A tyrosine on a helix of the target, a sensor histidine kinase from Bacillota, is the most distinctive residue of this site, and both helices of a 68-residue minibinder lie against it. The target sequence may represent just one domain of the protein. All structures and effects on binding described here are computed estimates, not measurements.

Target sequence: MVDELRHLSKYDSERTKLELANIRLDELLESIIYNYQVQAFEKNIEIHSQIEPVIALVDEKKFSQVLINLLSNAIKYTNVGGVITVMCHSDEQHIYIKVVDNGIGIPEVDLKHIFERFYRVDKSRSKETGGIGVGLTIAKSIVEAHGGLLSVKSEVGIGSEFMIQLKII

Starting binder: PSPRERARQAHAEKLRQFEQAARAIFLRNVAEDPGQFDANLRKYREHIALLRRMNRRGLAIDLARLDQ

Folding the sequences together gives this model.
């Protein structure tokens, strides 16, 4: 498993820049959720957790940026009194992390472009305090650098689901 | 102070900051809707309990990692 990842890093020099370690994703998610509890409380948002114990080979710092971006967006776009559910589970082939909200949703025409808009922001020097460092474009780039997939399902008036899919190695 | 004492101090300070912020939110909510005082107080108390549970869990995790 680790040997296969090392082989992949030999063929992709950008992947050798990741500082991979075996990380308890359940503990990482719990820590991030804790840090956002007061912000959720201010909007009367409940954050529900359905998190199984899961260990993944990830760059903890960069993957934390992904999770923070997904959760902070969910709080921002969920209406007052809404609900966010954070899920983490695995099957034989993949690890799944889901952030589900019952917020405003994303129109189908915009779903094709939501990662593109954040990508354009990154080209403008993402050091600005406007949240550029936690944008969806950056989150997608980090997940893809880990060999994973970041995807979205959404319906206006119902809410959105962002899903990270990582291969079990 | 020891690494374990530093961990305890850091978690205590973070909880204190979160509890202060939650209390400010509670007081604002009660001022804006005095007729819902009991409901706001219950939500506030539940939130404090949640923060304390999650803080204890986070400290336990950090202390266990220091023992490794």
């Amino acid at each position: 498993m680790v040997d296969e990842l090392r082989h992949l890093s030999k063929y992709d020099s950008e992947r050798t820049k990741l500082e991979l370690a075996n990380i308890r994703l359940d503990e990482l998610l719990e820590s991030i959720i804790y840090n956002y509890q007061v912000q959720a409380f201010e909007k009367n948002i409940e954050i529900h957790s359905q998190i199984e114990p899961v260990i993944a080979l990830v760059d903890e710092k960069k993957f934390s940026q992904v999770l923070i971006n997904l959760l902070s967006n969910a709080i921002k776009y969920t209406n007052v009194g809404g609900v966010i559910t954070v899920m983490c589970h695995s099957d034989e082939q993949h690890i799944y992390i889901k952030v589900v909200d019952n917020g405003i949703g994303i129109p189908e025409v915009d779903l094709k472009h939501i990662f593109e808009r954040f990508y354009r922001v990154d080209k403008s020097r993402s050091k600005e305090t406007g949240g550029i460092g936690v944008g969806l474009t950056i989150a997608k780039s980090i997940v893809e650098a880990h060999g994973g997939l970041l995807s979205v399902k959404s319906e206006v008036g119902i809410g959105s689901e962002f899903m990270i899919q990582l291969k079990i190695i | 102070p020891s690494p374990r004492e530093r961990a305890r101090q850091a978690h205590a300070e973070k909880l204190r900051q979160f509890e202060q912020a939650a209390r400010a939110i509670f007081l604002r909510n009660v001022a804006e809707d005095p007729g819902q005082f009991d409901a706001n107080l219950r939500k506030y108390r539940e939130h404090i309990a949640l923060l304390r549970r999650m803080n204890r869990r986070g400290l336990a995790i950090d202390l266990a990692r220091l023992d490794q």

That tyrosine is Y34. From the binder's first helix, K14 and F18 meet it and the adjacent N35, while A22, I25 and R28 lie farther along, by target F41 and E42. The binder's second helix runs back the other way: H47 and L50 sit by target Q37, then L51, M54 and N55 gather around Y34, and R57, I61 and R65 face the target's acidic E27 and E30. This design is the current lead at the outset, and each candidate is made from whichever design holds that place.

The first candidate carries F18→I in the first helix. With this mutation applied, binding to the target is predicted to be greatly reduced. The phenylalanine lies across target Y34, N35 and V38, whereas the isoleucine variant cannot be placed on the target with confidence. A shorter, branched side chain probably cannot cover the surface that the flat ring does, although there are no reliable new contacts to confirm this. F18 stays.

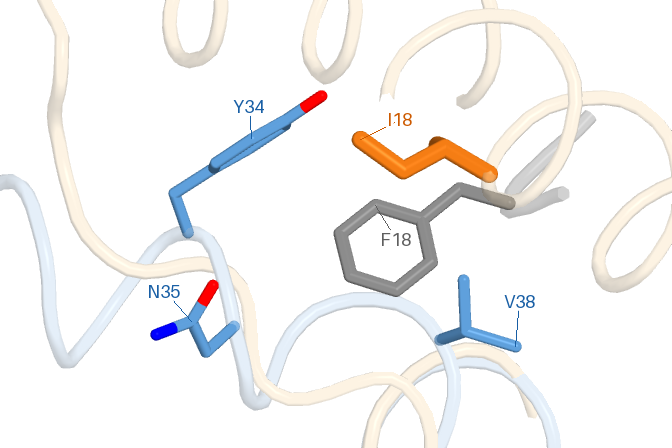
F18→I, laid onto the earlier design's pose, with the old side chain in gray, the new one in orange and target Y34, N35 and V38 in blue. Dashes in these pictures mark polar contacts in a single prediction; the text follows the consensus of the predictions, so the two can differ.

With I61→E in place, near the end of the second helix, modelled binding is far weaker than for the current lead. The isoleucine rests against target E27, and its replacement leaves the binder without a dependable docked position. Glutamate would bring a negative charge close to both E27 and E30 of the target, making repulsion a likely cause. The mutation is dropped.

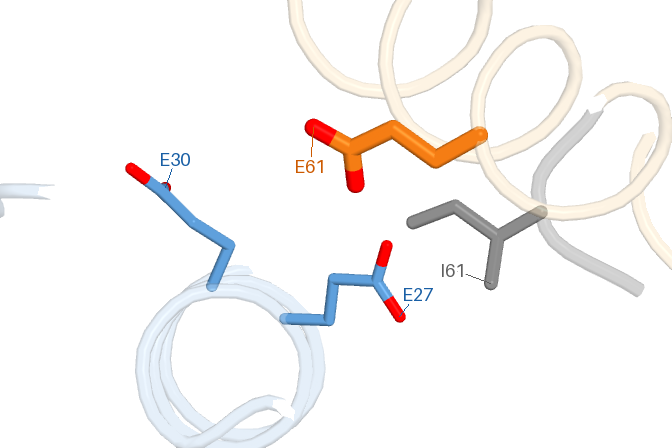
I61→E beside target E27 and E30.

Variant H47→F, in the second helix, is predicted to be affinity-enhancing. The histidine contacts target Q37 and F41; phenylalanine keeps both and also reaches V38. A larger, nonpolar ring plausibly suits the hydrophobic surface formed by the valine and the target's own phenylalanine better than a polar imidazole does. Elsewhere, binder L51 gives up its contact with V38, and binder R57 is no longer close to the similarly charged target R24. This candidate becomes the current lead.

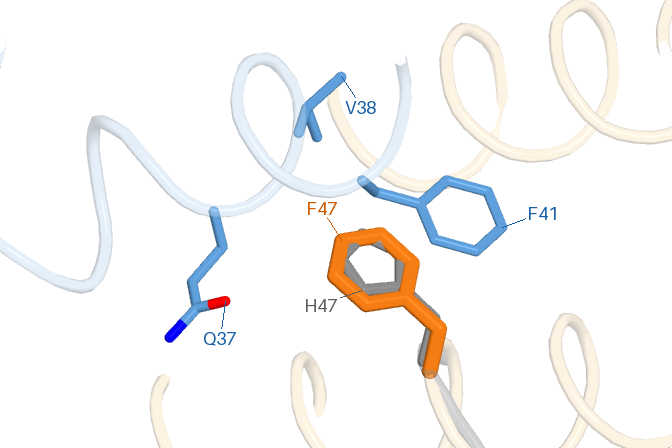
H47→F with target Q37, V38 and F41.

With G58→L applied, farther along the second helix, binding is expected to be enhanced. Glycine has no side chain and makes no consistent contact here, while leucine settles against target E30, S31 and Y34. The gain probably comes from filling vacant space beside the tyrosine, and leucine's greater preference for helices may also help. It comes even though binder R57 is again near target R24 and binder R28 loses its packing against E42, keeping the salt bridge. The current lead now carries H47→F/G58→L.

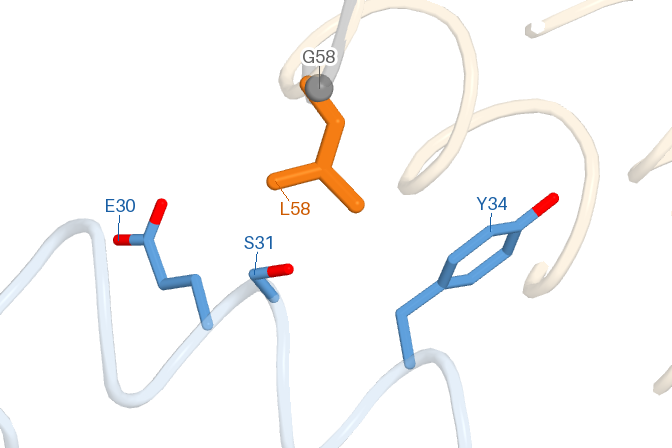
G58→L with target E30, S31 and Y34.

With L51→R in place, in the middle of the second helix, computed binding is far weaker than for the current lead. The leucine sits against target Y34 and Q37, in the heart of the interface, and the arginine variant yields no trustworthy arrangement of the complex. A long, charged side chain is presumably hard to accommodate where it would be partly shielded from water with no acidic partner. L51 is retained.

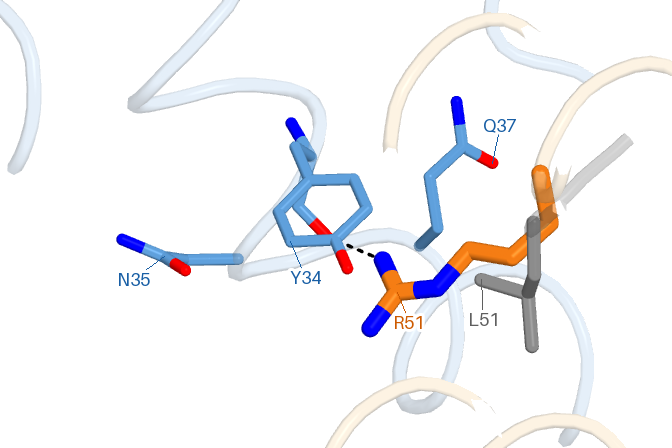
L51→R near target Y34, N35 and Q37.

Variant L51→Q, at the same position, is modelled as affinity-lowering. Glutamine touches target Y34 and Q37 just as leucine does, so the contacts alone do not explain the decline. One reasonable inference is that a polar amide pays a price for leaving water and gains no hydrogen bond to the target in return. The current lead is unchanged.

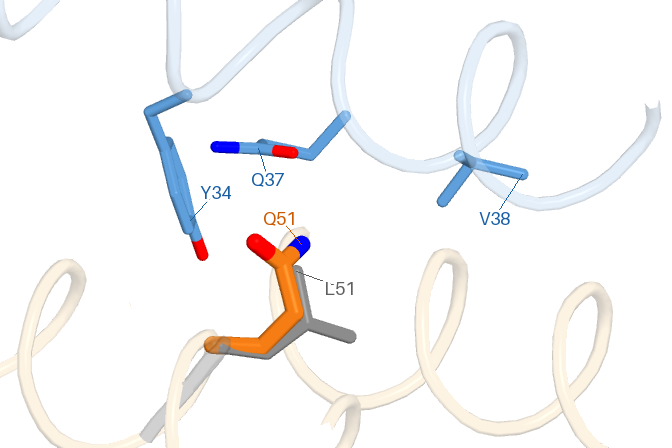
L51→Q with target Y34, Q37 and V38.

With L51→I applied, predicted binding is maintained. Isoleucine keeps the contact with target Q37 but loses the one with Y34. Set beside the glutamine and arginine results, this suggests that nonpolar character matters more at this position than touching the tyrosine does. The mutation offers no advantage and is not carried forward.

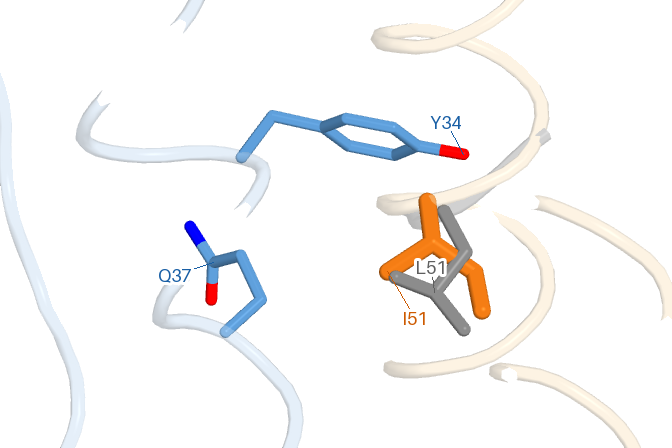
L51→I beside target Y34 and Q37.

With R65→K in place, at the far end of the second helix, binding is computed to be about the same as for the current lead. Lysine forms a salt bridge with target E27, as arginine does. Either long, positively charged side chain appears able to serve this acidic end of the site, with no evident need for arginine's guanidinium group. The lead keeps R65.

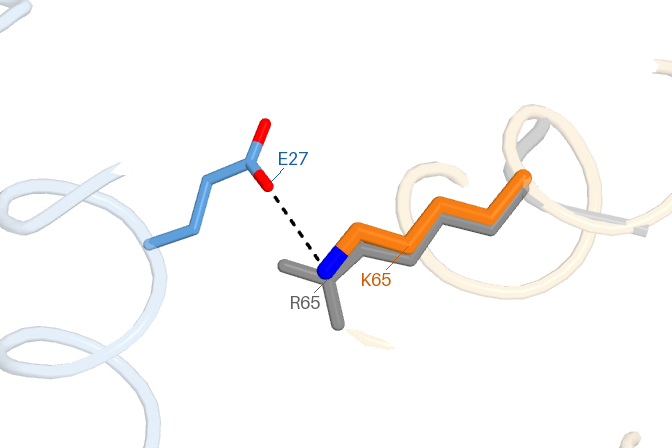
R65→K and target E27.

Variant A21→I, in the first helix, is predicted to be affinity-preserving. Alanine only grazes target V38, and the larger isoleucine makes full contact with it. Binder F18 and F47 already lie against that valine, which may be why further coverage adds so little. The mutation is set aside.

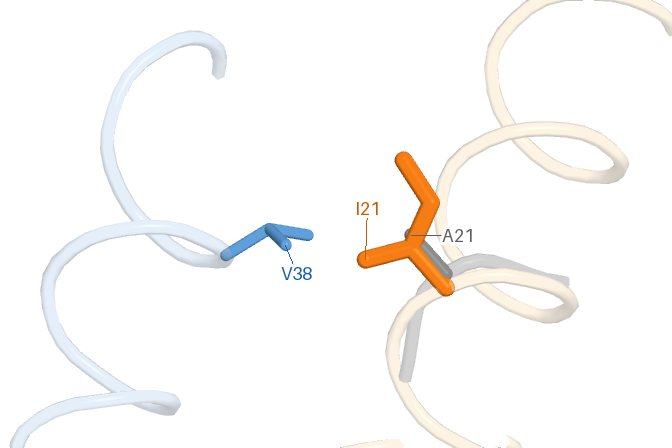
A21→I next to target V38.

With L15→G applied, earlier in the first helix, binding is expected to hold steady. Leucine has only a glancing contact with target Y34, and the same is true of glycine. Since the whole side chain can go without an evident cost, it probably contributes little to the interface despite being near the tyrosine. L15 remains in the lead.

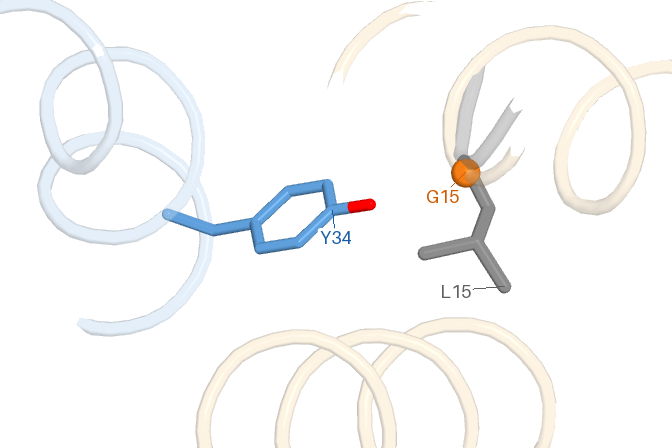
L15→G near target Y34.

With K14→Q in place, one residue earlier, modelled binding is about the same as for the current lead. Both lysine and glutamine lie along target Y34 and form a hydrogen bond to N35. The positive charge therefore seems dispensable, provided the side chain offers a stretch of carbon for the ring and a polar tip for the asparagine. The lead keeps its lysine.

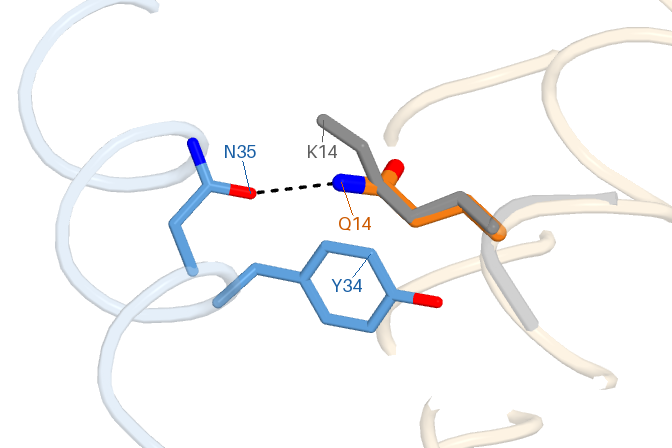
K14→Q with target Y34 and N35.

Variant K43→R, early in the second helix, is computed to be affinity-preserving. Lysine merely brushes target F41 and N44. Arginine packs against both, and forms hydrogen bonds to the backbone of F41 and to N44, which sits in the loop after the target helix. These bonds at the rim may simply replace ones made with water, so a richer set of contacts need not mean a better design. The mutation is not adopted.

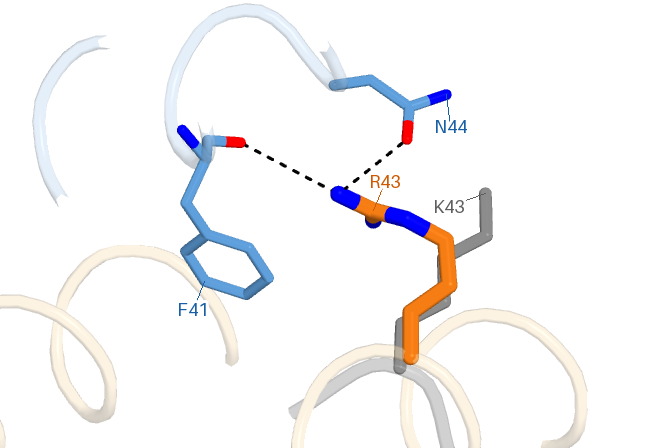
K43→R beside target F41 and N44.

With K43→I applied, binding to the target is predicted to be maintained. Isoleucine keeps a faint contact with target F41 and loses lysine's marginal one with N44. Charged and nonpolar side chains fare alike here, which suggests that little depends on this position. K43 stays.

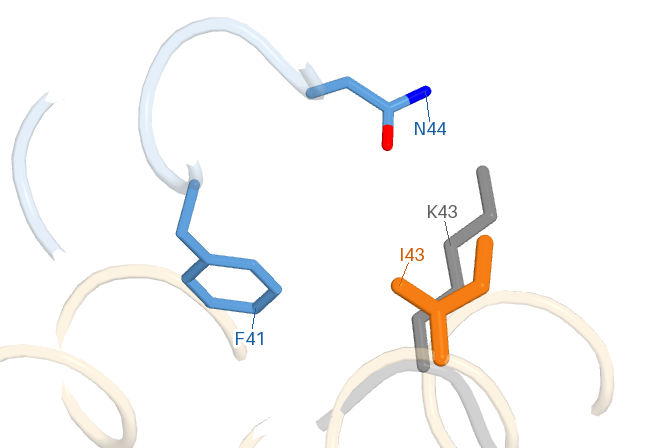
K43→I with target F41 and N44.

With L15→M in place, back in the first helix, expected binding is level with that of the current lead. Methionine is longer and more flexible than leucine, yet it too only skims target Y34. This agrees with the glycine result in suggesting that position 15 lies outside the working interface. The lead is unchanged.

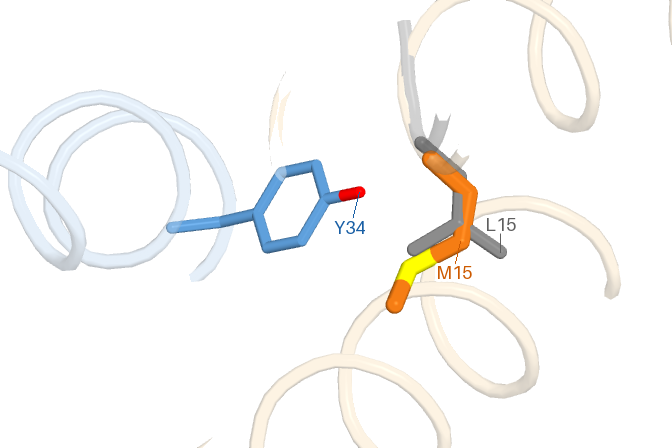
L15→M near target Y34.

Variant A21→L is modelled as affinity-preserving. Like isoleucine at this first-helix position, leucine turns alanine's slight touch on target V38 into proper packing. There appears to be room for a larger aliphatic side chain of either shape, but no clear reward for supplying one. A21 is retained.

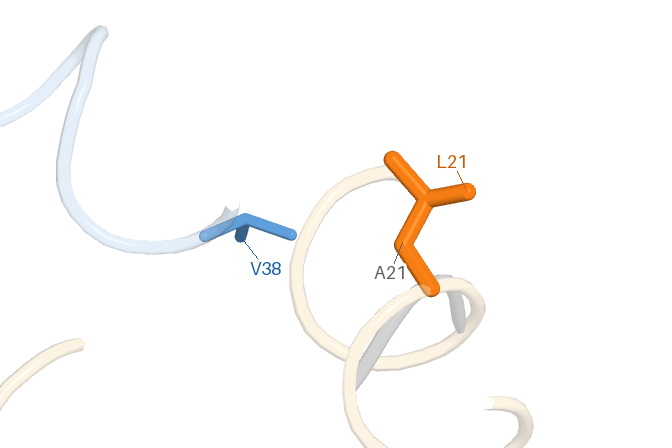
A21→L next to target V38.

With R28→Q applied, near the end of the first helix, computed binding is maintained. Arginine forms a salt bridge with target E42, whereas the shorter, neutral glutamine has no lasting contact with the target. The ion pair is probably worth little on balance, as is often the case at an interface edge where water screens the charges. The lead keeps R28.

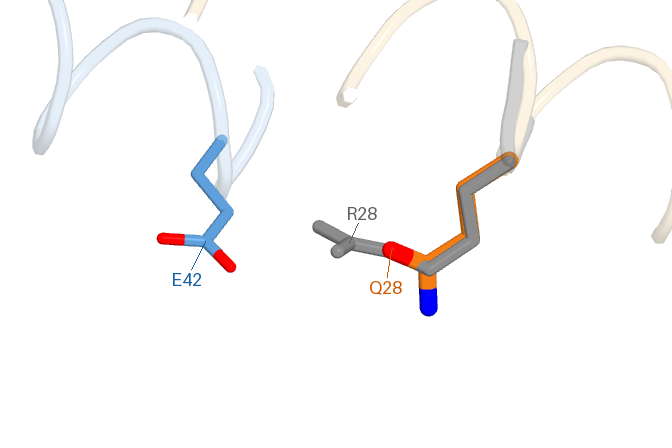
R28→Q and target E42.

With R28→Y in place, predicted binding is weaker than for the current lead. Tyrosine also gives up the salt bridge with target E42 and finds no steady partner in its place. Glutamine loses the same bridge without penalty, so the contacts do not account for this result. The bulky ring may sit poorly at this end of the binder's helix, but that is conjecture. The mutation is dropped.

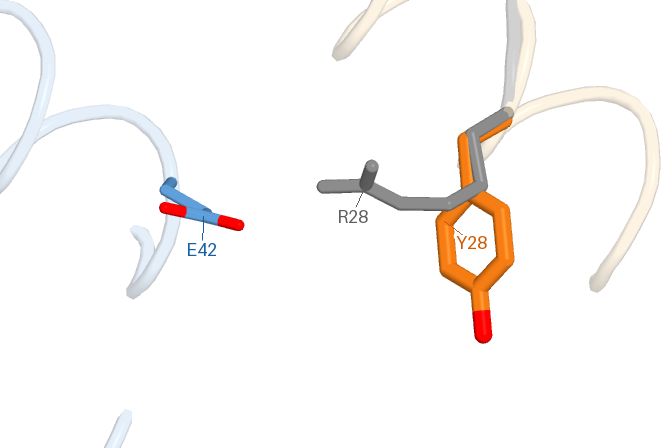
R28→Y and target E42.

Variant F18→H, in the first helix, is expected to be affinity-preserving. Histidine retains phenylalanine's packing against target Y34 and V38, loses that against N35, and adds a hydrogen bond to the backbone of Y34. Given the large loss with isoleucine, a flat aromatic ring looks like the important feature here, and the new bond may offset histidine's smaller size and greater polarity. F18 remains.

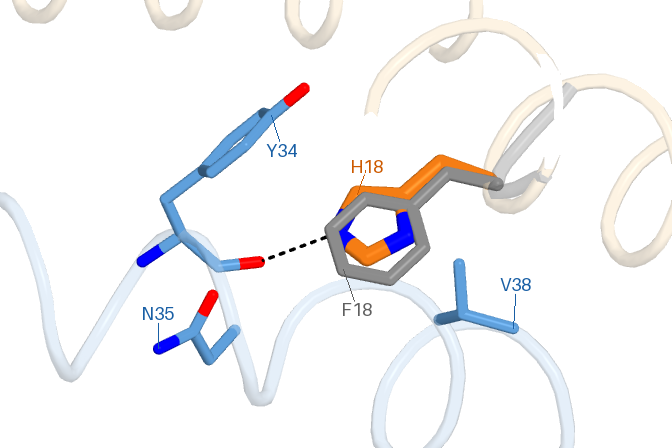
F18→H with target Y34, N35 and V38.

The best design overall carries H47→F/G58→L. It is predicted to bind far better than the starting design, and its interface is modelled with confidence.

Final binder: PSPRERARQAHAEKLRQFEQAARAIFLRNVAEDPGQFDANLRKYREFIALLRRMNRRLLAIDLARLDQ

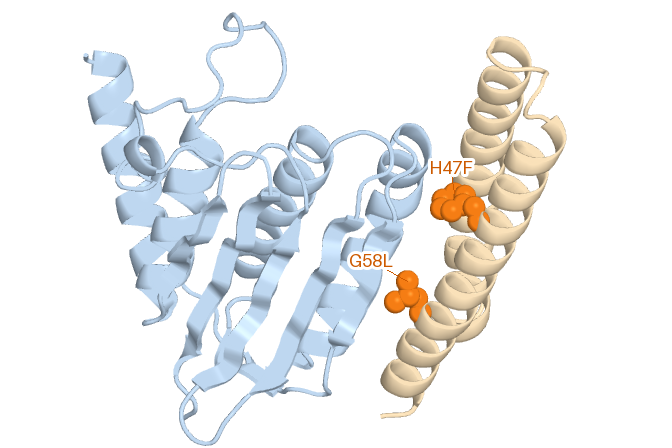
The whole final complex, with the target in pale blue, the binder in pale orange and the side chains of H47→F/G58→L as orange spheres.

The predictions favor a binder that covers the target helix from E30 to F41 with well-fitted, mostly nonpolar side chains centered on Y34. On the binder, that means a flat ring at position 18, either phenylalanine or histidine; phenylalanine at 47, against target Q37, V38 and F41; leucine or isoleucine at 51; and leucine at 58, beside target E30, S31 and Y34. Binder A22, I25, M54, N55 and R57 also contact the target in the final model, but their importance is untested.

Around this core, the predictions allow more freedom. Binder position 14 reaches target N35 with lysine or glutamine, and position 65 pairs with target E27 through arginine or lysine. The substitutions tried at binder positions 15, 21 and 43 make little difference, even when they add contacts, and position 28 accepts glutamine in place of arginine. What the predictions disfavor on the binder is trading the ring at 18 for isoleucine, putting a polar or charged side chain at 51, placing tyrosine at 28, or replacing isoleucine at 61 with a negative charge that faces the target's acidic E27 and E30.